# Side-chain requirements of a minibinder against a bifunctional RNase H/acid phosphatase

The starting design is a 71-residue minibinder that lies along the edge of a β-sheet in its target, a bifunctional RNase H/acid phosphatase from the Microgenomates group (possibly a single domain of it). All structures and effects on binding described here are computed, and none is measured.

Target: MSTLTIHTDGGSRGNPGPAACAAVFLNPDREVVYSTSRYLGHTTNNEAEYRGVILALETILADLNKYSEFSSLQFVLDSELVVFQLTGRYKIKNTNLQQLATTTHQLIRQINKPTSFTHVKRHLNTLPDELLNQELDRH

Starting design: EPEYSSEELFRFHEALMRALKEEGITPVLIILEPPAEEGQLIARFTWEGEELYFLIYKKDGKYYARRIEIQ

Predicted complex (target, then binder):
């Protein structure tokens, strides 16, 4: 039994504004084994947060053999809204966020591994935050 | 409300995975709810049409998970 831990983040400069997202993959020894970021154009902060999760899930799905050793996924975000919308704790009123949550659920089902979500305070999620800001600085 | 380190959150997740494997439960979406007490987390998920809850807790330096019912 082996867990892949995934820290994601997304953000915009302005809301809406130039936005990016990032994902950092940690092995059970808490070493970074992969990281990635993506410029999103102009979007909202909440949309960027969702796209960070989607970026990570797409990365795993695109290379299932590479990640086959991990029997479960642990997502760690600093977005309470995203975590609770994915769980159904928060009602999703925004149509764009509804679509992103649906996409996230579809990707989770396609990967078909136990996947947990936990929100944390920002100071416990600095690695993806640094990556997304570097991405924004390049654009 | 308690704040857990990244190491503690990882160990909570691993304890839940061990308990799910022992019970033959393989959910794909698991949500950790805000803790009611220090040193605990609640996992919530749907399995075979039912909503299940697991209490995850630390005792004597070790991490455990067990199925619970919430009324």
């Amino acid at each position: 039994m082996s867990t892949l831990t995934i820290h994601t983040d997304g953000g915009s400069r302005g809301n809406p504004g130039p936005a990016a997202c990032a994902a950092v993959f940690l092995n059970p020894d808490r070493e970074v084994v992969y990281s990635t970021s993506r410029y999103l154009g102009h979007t909202t902060n909440n949309e960027a947060e969702y796209r960070g999760v989607i970026l990570a899930l797409e990365t795993i799905l695109a290379d299932l053999n590479k990640y086959s050793e991990f029997s479960s996924l642990q997502f760690v975000l600093d977005s309470e809204l995203v975590v609770f919308q994915l769980t159904g704790r928060y009602k999703i009123k925004n149509t764009n966020l509804q679509q992103l949550a649906t996409t996230t659920h579809q990707l989770i089902r396609q990967i078909n591994k136990p996947t947990s979500f936990t929100h944390v305070k920002r100071h416990l999620n600095t690695l993806p935050d640094e990556l997304l800001n570097q991405e924004l600085d390049r654009h | 409300e308690p704040e857990y380190s990244s190491e503690e959150l990882f160990r909570f997740h691993e304890a839940l995975m061990r308990a799910l494997k022992e019970e033959g439960i393989t959910p794909v979406l698991i949500i950790l709810e805000p803790p009611a007490e220090e040193g605990q987390l609640i996992a919530r998920f749907t399995w075979e049409g039912e909503e299940l809850y697991f209490l995850i807790y630390k005792k004597d330096g070790k991490y455990y998970a067990r199925r619970i019912e919430i009324q």

The binder's first strand and the loop before it form backbone hydrogen bonds with target Thr115 and Phe117, extending the sheet. On one side of this junction, binder Val28, Leu29 and Ile31 meet target Ile108, Phe117 and Thr87, respectively. On the other, the binder's first helix rests on the sheet around target Thr3, Ser72 and Gln74. At the margins, binder Glu3, Glu7 and Glu33 form salt bridges with target Lys121, Arg30 and Arg89.

Each candidate is made from the running best, initially this design, and compared with it.

## 1. Phe10 to Ile, Pro27 to Phe and Glu33 to Asp

The binder with these mutations should bind far less avidly than the running best. In the first helix, Phe10 lies against target Thr3 and Pro28, whereas the smaller Ile only grazes nearby residues. Phe27 adds loop contacts with target Ile108, Arg109, Asn112 and Lys113, but binder Val28 loses its own contact with Ile108. Asp33 keeps the salt bridge to target Arg89. Lost aromatic packing and a rearranged loop are both plausible causes.

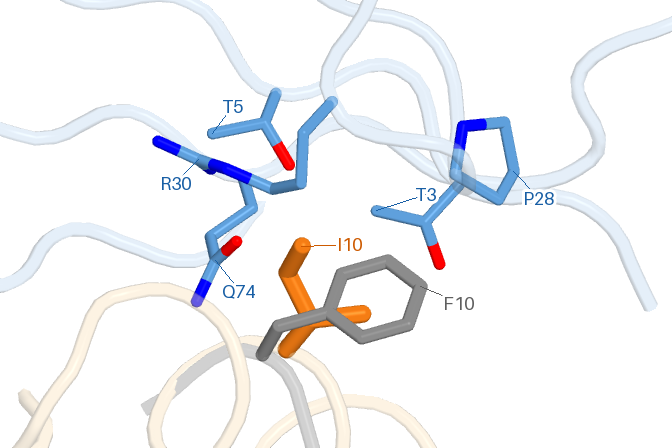
Phe10 to Ile near target Thr3, Pro28 and Arg30, with the old side chain gray, the new one orange and target residues blue. The close-ups each come from a single predicted structure, whose polar contacts are dashed; the text counts only contacts that most of the models share.

## 2. Glu3 to Asp, Glu14 to Asp and Leu29 to Phe

For this combination, the predicted verdict on binding is unfavorable. Each Asp is one methylene shorter than the Glu it replaces: position 3 loses its bonds to target Lys121 and His123, and position 14 its hydrogen bond to target Thr3. Phe29 reaches beyond target Phe117 to Leu86, His105 and Ile108, but a backbone bond from binder Leu32 to Phe117 disappears.

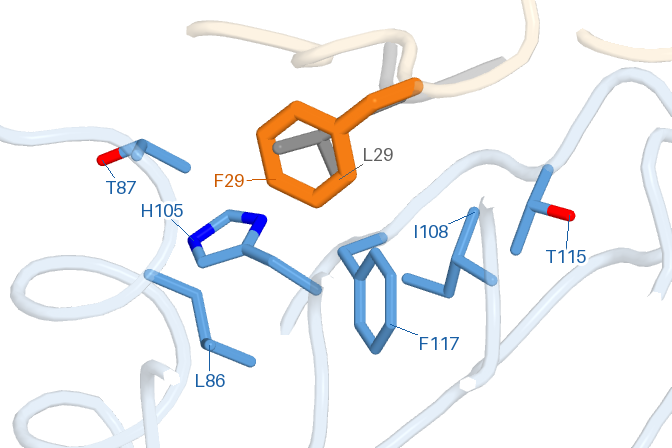
Leu29 to Phe among target Leu86, His105, Ile108 and Phe117.

## 3. Leu29 to Tyr

According to the structural model, this mutation decreases binding. Tyr touches the same four target residues as Phe and adds a hydrogen bond to the backbone of Leu86, while binder Glu7 loses its salt bridge. The richer local contacts do not explain the decline; a rigid ring may fit here only by shifting the binder.

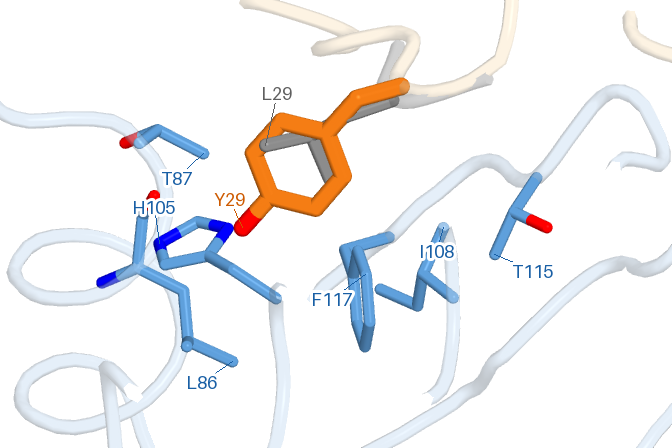
Leu29 to Tyr beside target Leu86, His105, Ile108 and Phe117.

## 4. Ile30 to Glu

The affinity predicted for this mutant trails that of the running best by a wide margin. Glu retains the backbone bonds to target Thr115 and Phe117 and the contact with Ser116, although the distant salt bridges of binder Glu3 and Glu7 are lost. Local contacts again offer no explanation, but Ile favors β-structure, and a carboxylate is probably costly to shelter at the strand junction.

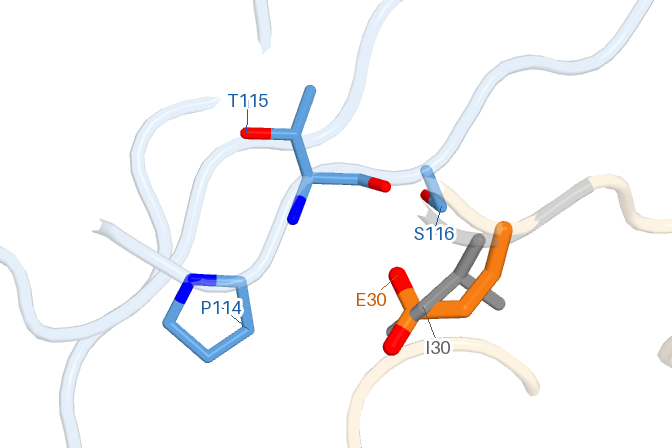
Ile30 to Glu next to target Pro114, Thr115 and Ser116.

## 5. Val28 to Leu

The binder carrying Leu28 should bind more avidly than the running best. This loop residue keeps its backbone bond to target Thr115, but exchanges a contact with Ile108 for packing against Arg109, Asn112 and Lys113. The longer side chain appears better able to reach the nonpolar stems of these residues at the end of the target helix. Binder Ser6 also gains a hydrogen bond to target Arg30. This candidate becomes the running best.

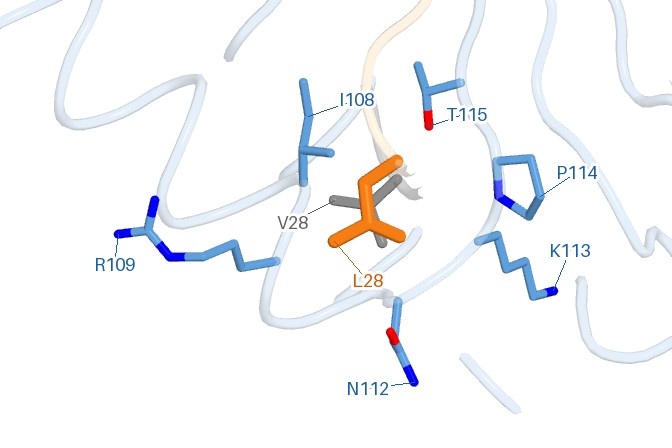
Val28 to Leu near target Ile108, Arg109, Asn112 and Lys113.

## 6. Tyr4 to Lys, Phe10 to Tyr and Leu29 to Phe

The computed verdict on these mutations is unfavorable. Position 4 is marginal with either residue, and Tyr10 preserves the packing on target Thr3, Pro28 and Arg30. Phe29 leaves target Thr87 and Phe117 for His105 and Ile108, while binder Glu3 loses its bonds to target Lys121 and His123. The result is consistent with a poor fit for rings at position 29, without isolating it.

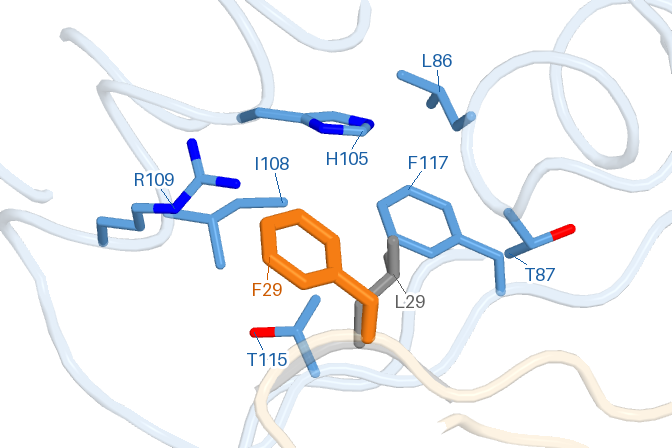
Leu29 to Phe among target Thr87, His105, Ile108 and Phe117.

## 7. Pro27 to Leu

In the structural model, this mutation sharply decreases binding. Both residues merely brush target Pro114, so direct contact cannot account for the change. Proline restricts the backbone and may hold the loop in position for strand pairing. Without it, the salt bridge from binder Glu3 and the contact between binder Leu32 and target Ser116 are lost.

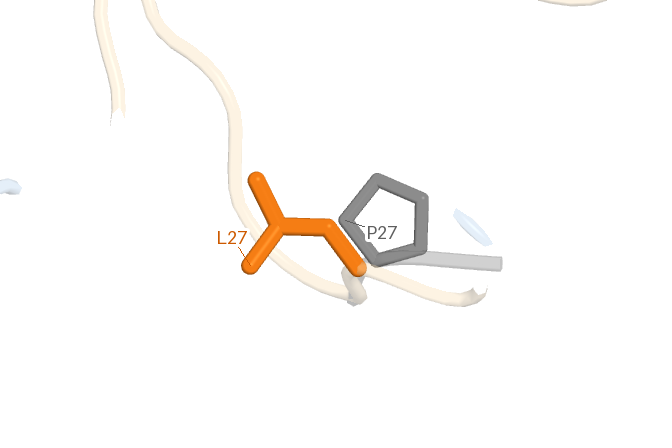
Pro27 to Leu, with no target residue close enough to be drawn.

## 8. Leu9 to Glu, His13 to Tyr and Leu28 to Val

The expected affinity of this candidate falls far below that of the running best. Glu9 still touches target Thr118 but lacks the backbone hydrogen bond to Gln74. Tyr13 trades the hydrogen bonds of His with target Ser72 and Ser116 for bonds to the backbone of Leu73 and Pro114. Val28 returns to target Ile108, undoing the earlier gain, so the helix mutations cannot be assigned the whole loss.

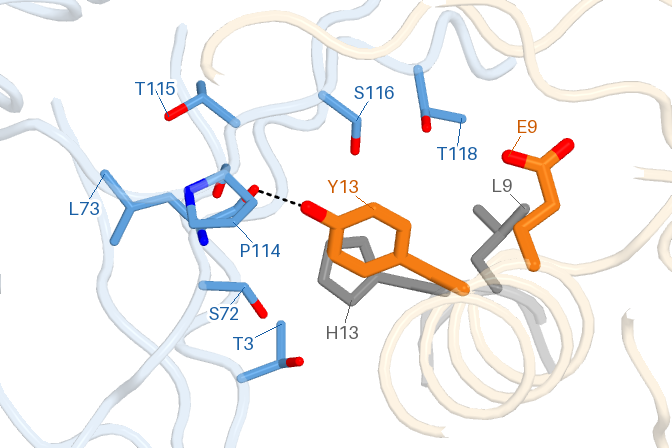
His13 to Tyr and Leu9 to Glu near target Thr3, Ser72, Ser116 and Thr118.

## 9. Met17 to Gln, Ile30 to Leu and Ile31 to Tyr

This binder should bind much less avidly than the running best. The polar Gln17 keeps target Ser72 but releases Pro114. Leu30 retains the strand pairing and touches more of the target, while Tyr31 meets the same Val83, Phe84 and Thr87 as Ile. The contacts change little, but the strand loses two β-branched residues, which may alter its shape.

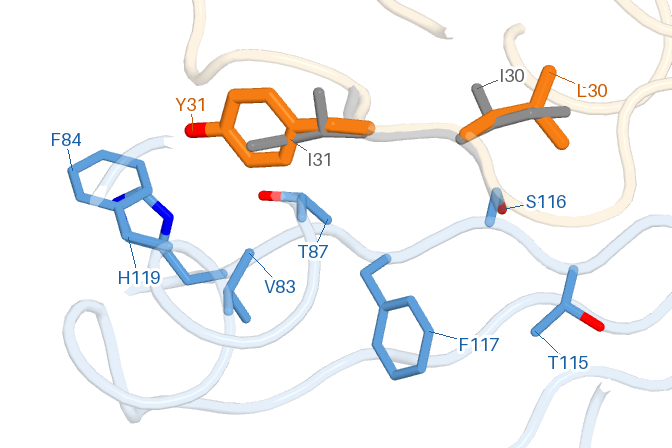
Ile30 to Leu and Ile31 to Tyr beside target Val83, Phe84, Thr87 and Ser116.

## 10. Pro27 to Gly, Leu28 to Val and Ile30 to Thr

The predicted verdict here is strongly unfavorable. Val28 and Thr30 make none of the former backbone bonds to target Thr115 and Phe117, and Thr30 instead touches target Thr87. The strand junction thus appears to have come apart, perhaps through the combination of a flexible Gly in the loop and a more polar strand residue.

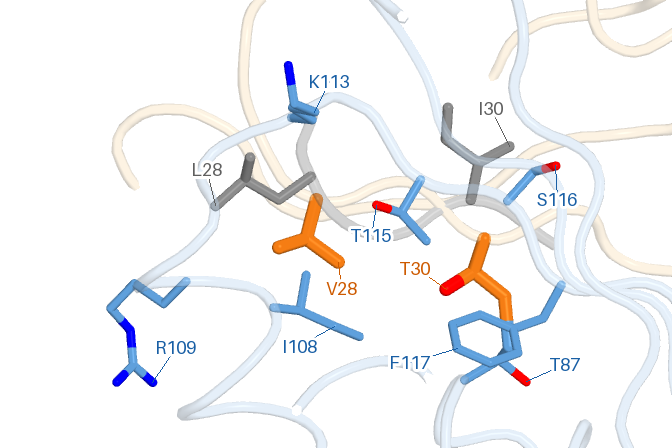
Leu28 to Val and Ile30 to Thr near target Thr87, Ile108, Thr115 and Phe117.

## 11. Glu33 to Pro

The structural model indicates that this mutation decreases binding. Glu33, at the end of the first strand, forms a salt bridge with target Arg89, whereas Pro makes no lasting contact. Binder Glu3 also loses target Lys121. Removal of the charge is the simplest explanation, though Pro may also distort the strand.

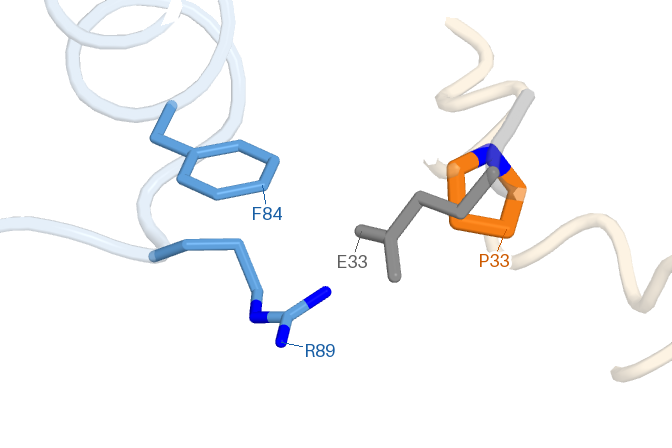
Glu33 to Pro near target Phe84 and Arg89.

## 12. Phe10 to Gln, Leu29 to His and Arg44 to Ile

The affinity computed for this combination lags far behind the running best. Gln10 forms hydrogen bonds with target Pro28 and Arg30 but leaves Thr3. His29 bonds to target His105 and abandons Thr87 and Phe117. Ile44, in the second strand, removes a like charge near target Arg89, along with a hydrogen bond to the backbone of Thr87. The new polar bonds probably repay too little of the lost nonpolar packing.

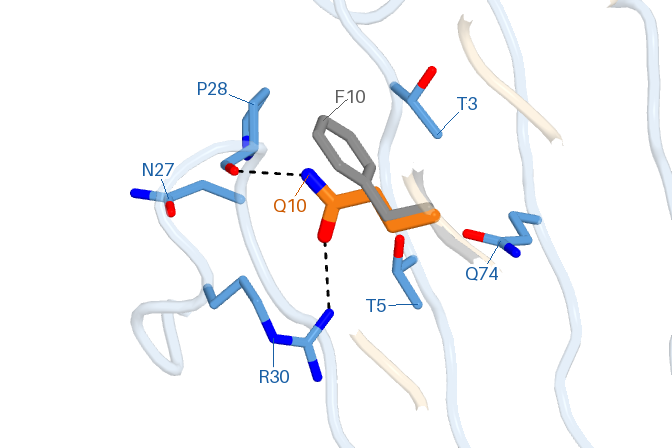
Phe10 to Gln near target Thr3, Pro28 and Arg30.

## 13. Glu14 to Met, Ile30 to Val and Leu32 to Asn

The binder with these changes is expected to bind less avidly than the running best. Met14 settles against target Met1, and Val30 preserves the strand pairing. Asn32 keeps its backbone bond but moves from target Ser116 to a hydrogen bond with Thr118. The contacts reveal no clear cause, although both strand mutations reduce nonpolar bulk at the junction.

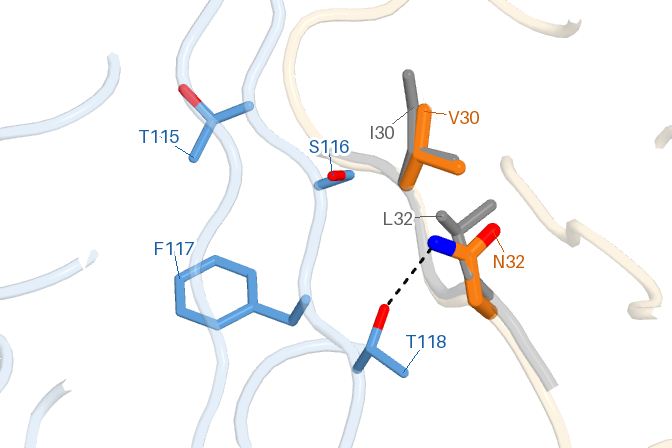
Ile30 to Val and Leu32 to Asn alongside target Thr115, Ser116, Phe117 and Thr118.

## 14. Leu9 to Ile, Glu14 to Leu and Leu28 to Met

For these mutations, the modelled verdict is markedly unfavorable. Ile9 reproduces the contacts of Leu, and position 14 remains peripheral. Met28 shifts from target Arg109 toward Pro114, while binder Arg18 loses target Met1. Such modest changes do not explain so large a decline.

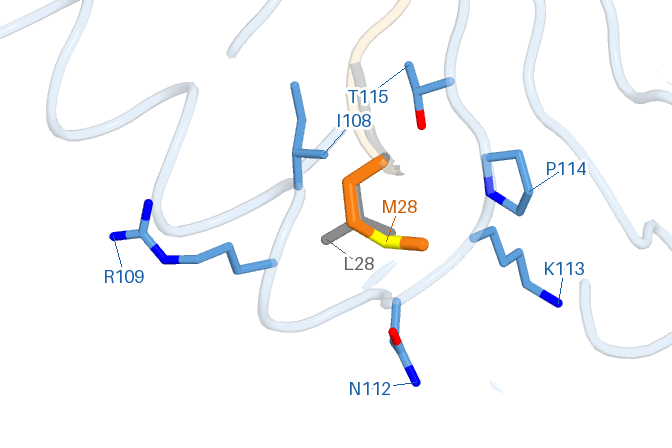
Leu28 to Met near target Arg109, Asn112, Lys113 and Pro114.

## 15. Leu29 to Ile, Ile31 to Leu and Leu41 to Met

According to the structural model, these mutations increase binding. Ile29 reaches target His105 and Ile108 while retaining both Thr87 and Phe117, which none of the ring-bearing replacements achieves. Leu31 keeps target Phe84 and Thr87 but releases Val83, and Met41, in the second strand, only skims Thr118. Binder Leu32 gains a backbone hydrogen bond to target Thr118, and Leu9 now touches target Val76. A closer seating of the strand is plausible, though no single mutation can be credited. All three are carried into the new running best.

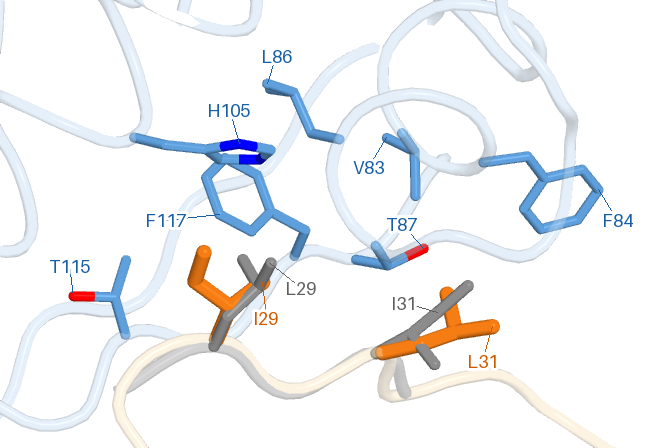
Leu29 to Ile and Ile31 to Leu among target Phe84, Thr87, His105 and Phe117.

## 16. Leu9 to Ile, Arg18 to Thr and Pro27 to Asp

The predicted affinity of this candidate trails that of the running best. Ile9 shifts from target Val76 to Thr118, and the short Thr18 scarcely reaches target Met1. Asp27, like Pro, only grazes target Pro114, but lacks the ring that may stiffen the loop.

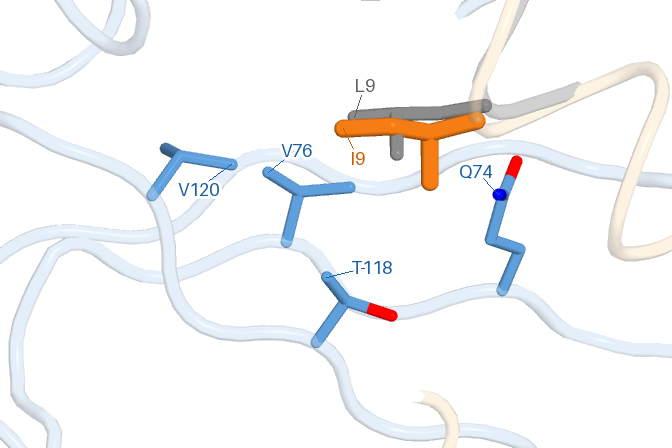
Leu9 to Ile near target Gln74, Val76 and Thr118.

## 17. Thr26 to Ser

The binder with Ser26 should bind about as avidly as the running best. Thr makes no persistent target contact from this loop position and Ser only brushes target Pro114, so the methyl group seems to matter little. The running best retains Thr.

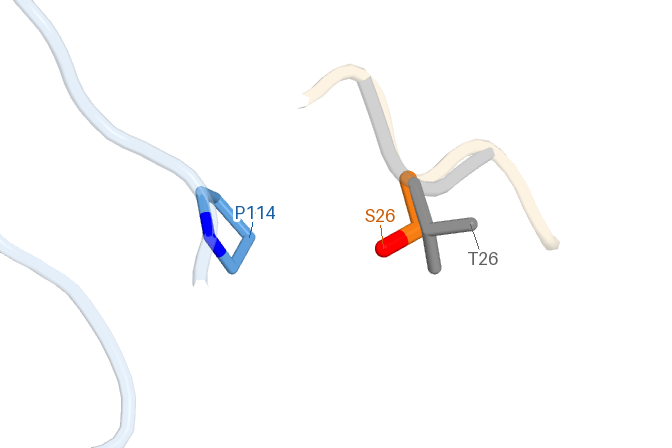
Thr26 to Ser near target Pro114.

## The resulting design and the preferences of the target

The best design overall is candidate 15, which combines Val28 to Leu, Leu29 to Ile, Ile31 to Leu and Leu41 to Met. It is predicted to bind far better than the starting design, through a confidently modelled interface.

Final design: EPEYSSEELFRFHEALMRALKEEGITPLIILLEPPAEEGQMIARFTWEGEELYFLIYKKDGKYYARRIEIQ

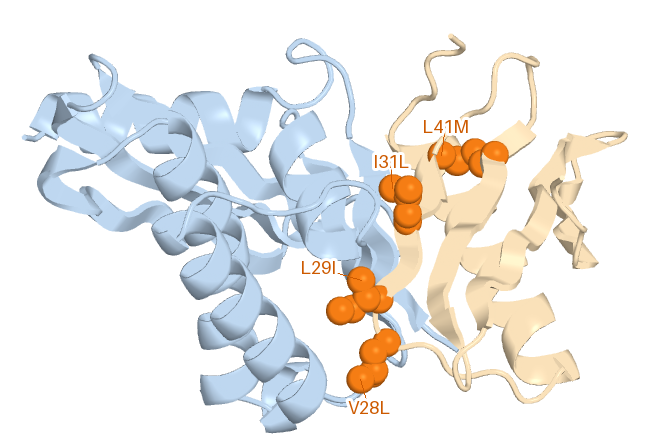
The final complex, with the target pale blue, the binder pale orange and side chains that differ from the start shown as orange spheres.

The predictions favor a binder that pairs its backbone with target Thr115, Phe117 and Thr118 and lines this junction with aliphatic side chains. Binder position 28 suits Leu, which reaches target Arg109, Asn112 and Lys113. Ile29 and Leu31, supported only as a set with Met41, cover the patch formed by target Phe84, Thr87, His105, Ile108 and Phe117. Ile30 and Pro27 are best kept, since every candidate that replaces either fares worse.

In the helix, the evidence comes from combined mutations and favors retaining Leu9, an aromatic ring at position 10 over target Thr3 and Pro28, His13 between target Ser72 and Ser116, and Met17 against target Pro114. At the margins, acidic residues at binder positions 3 and 33 complement target Lys121 and Arg89.

The predictions argue against rings at position 29, a negative charge at position 30, Pro at position 33 and, more tentatively, exchanging nonpolar packing for new side-chain hydrogen bonds.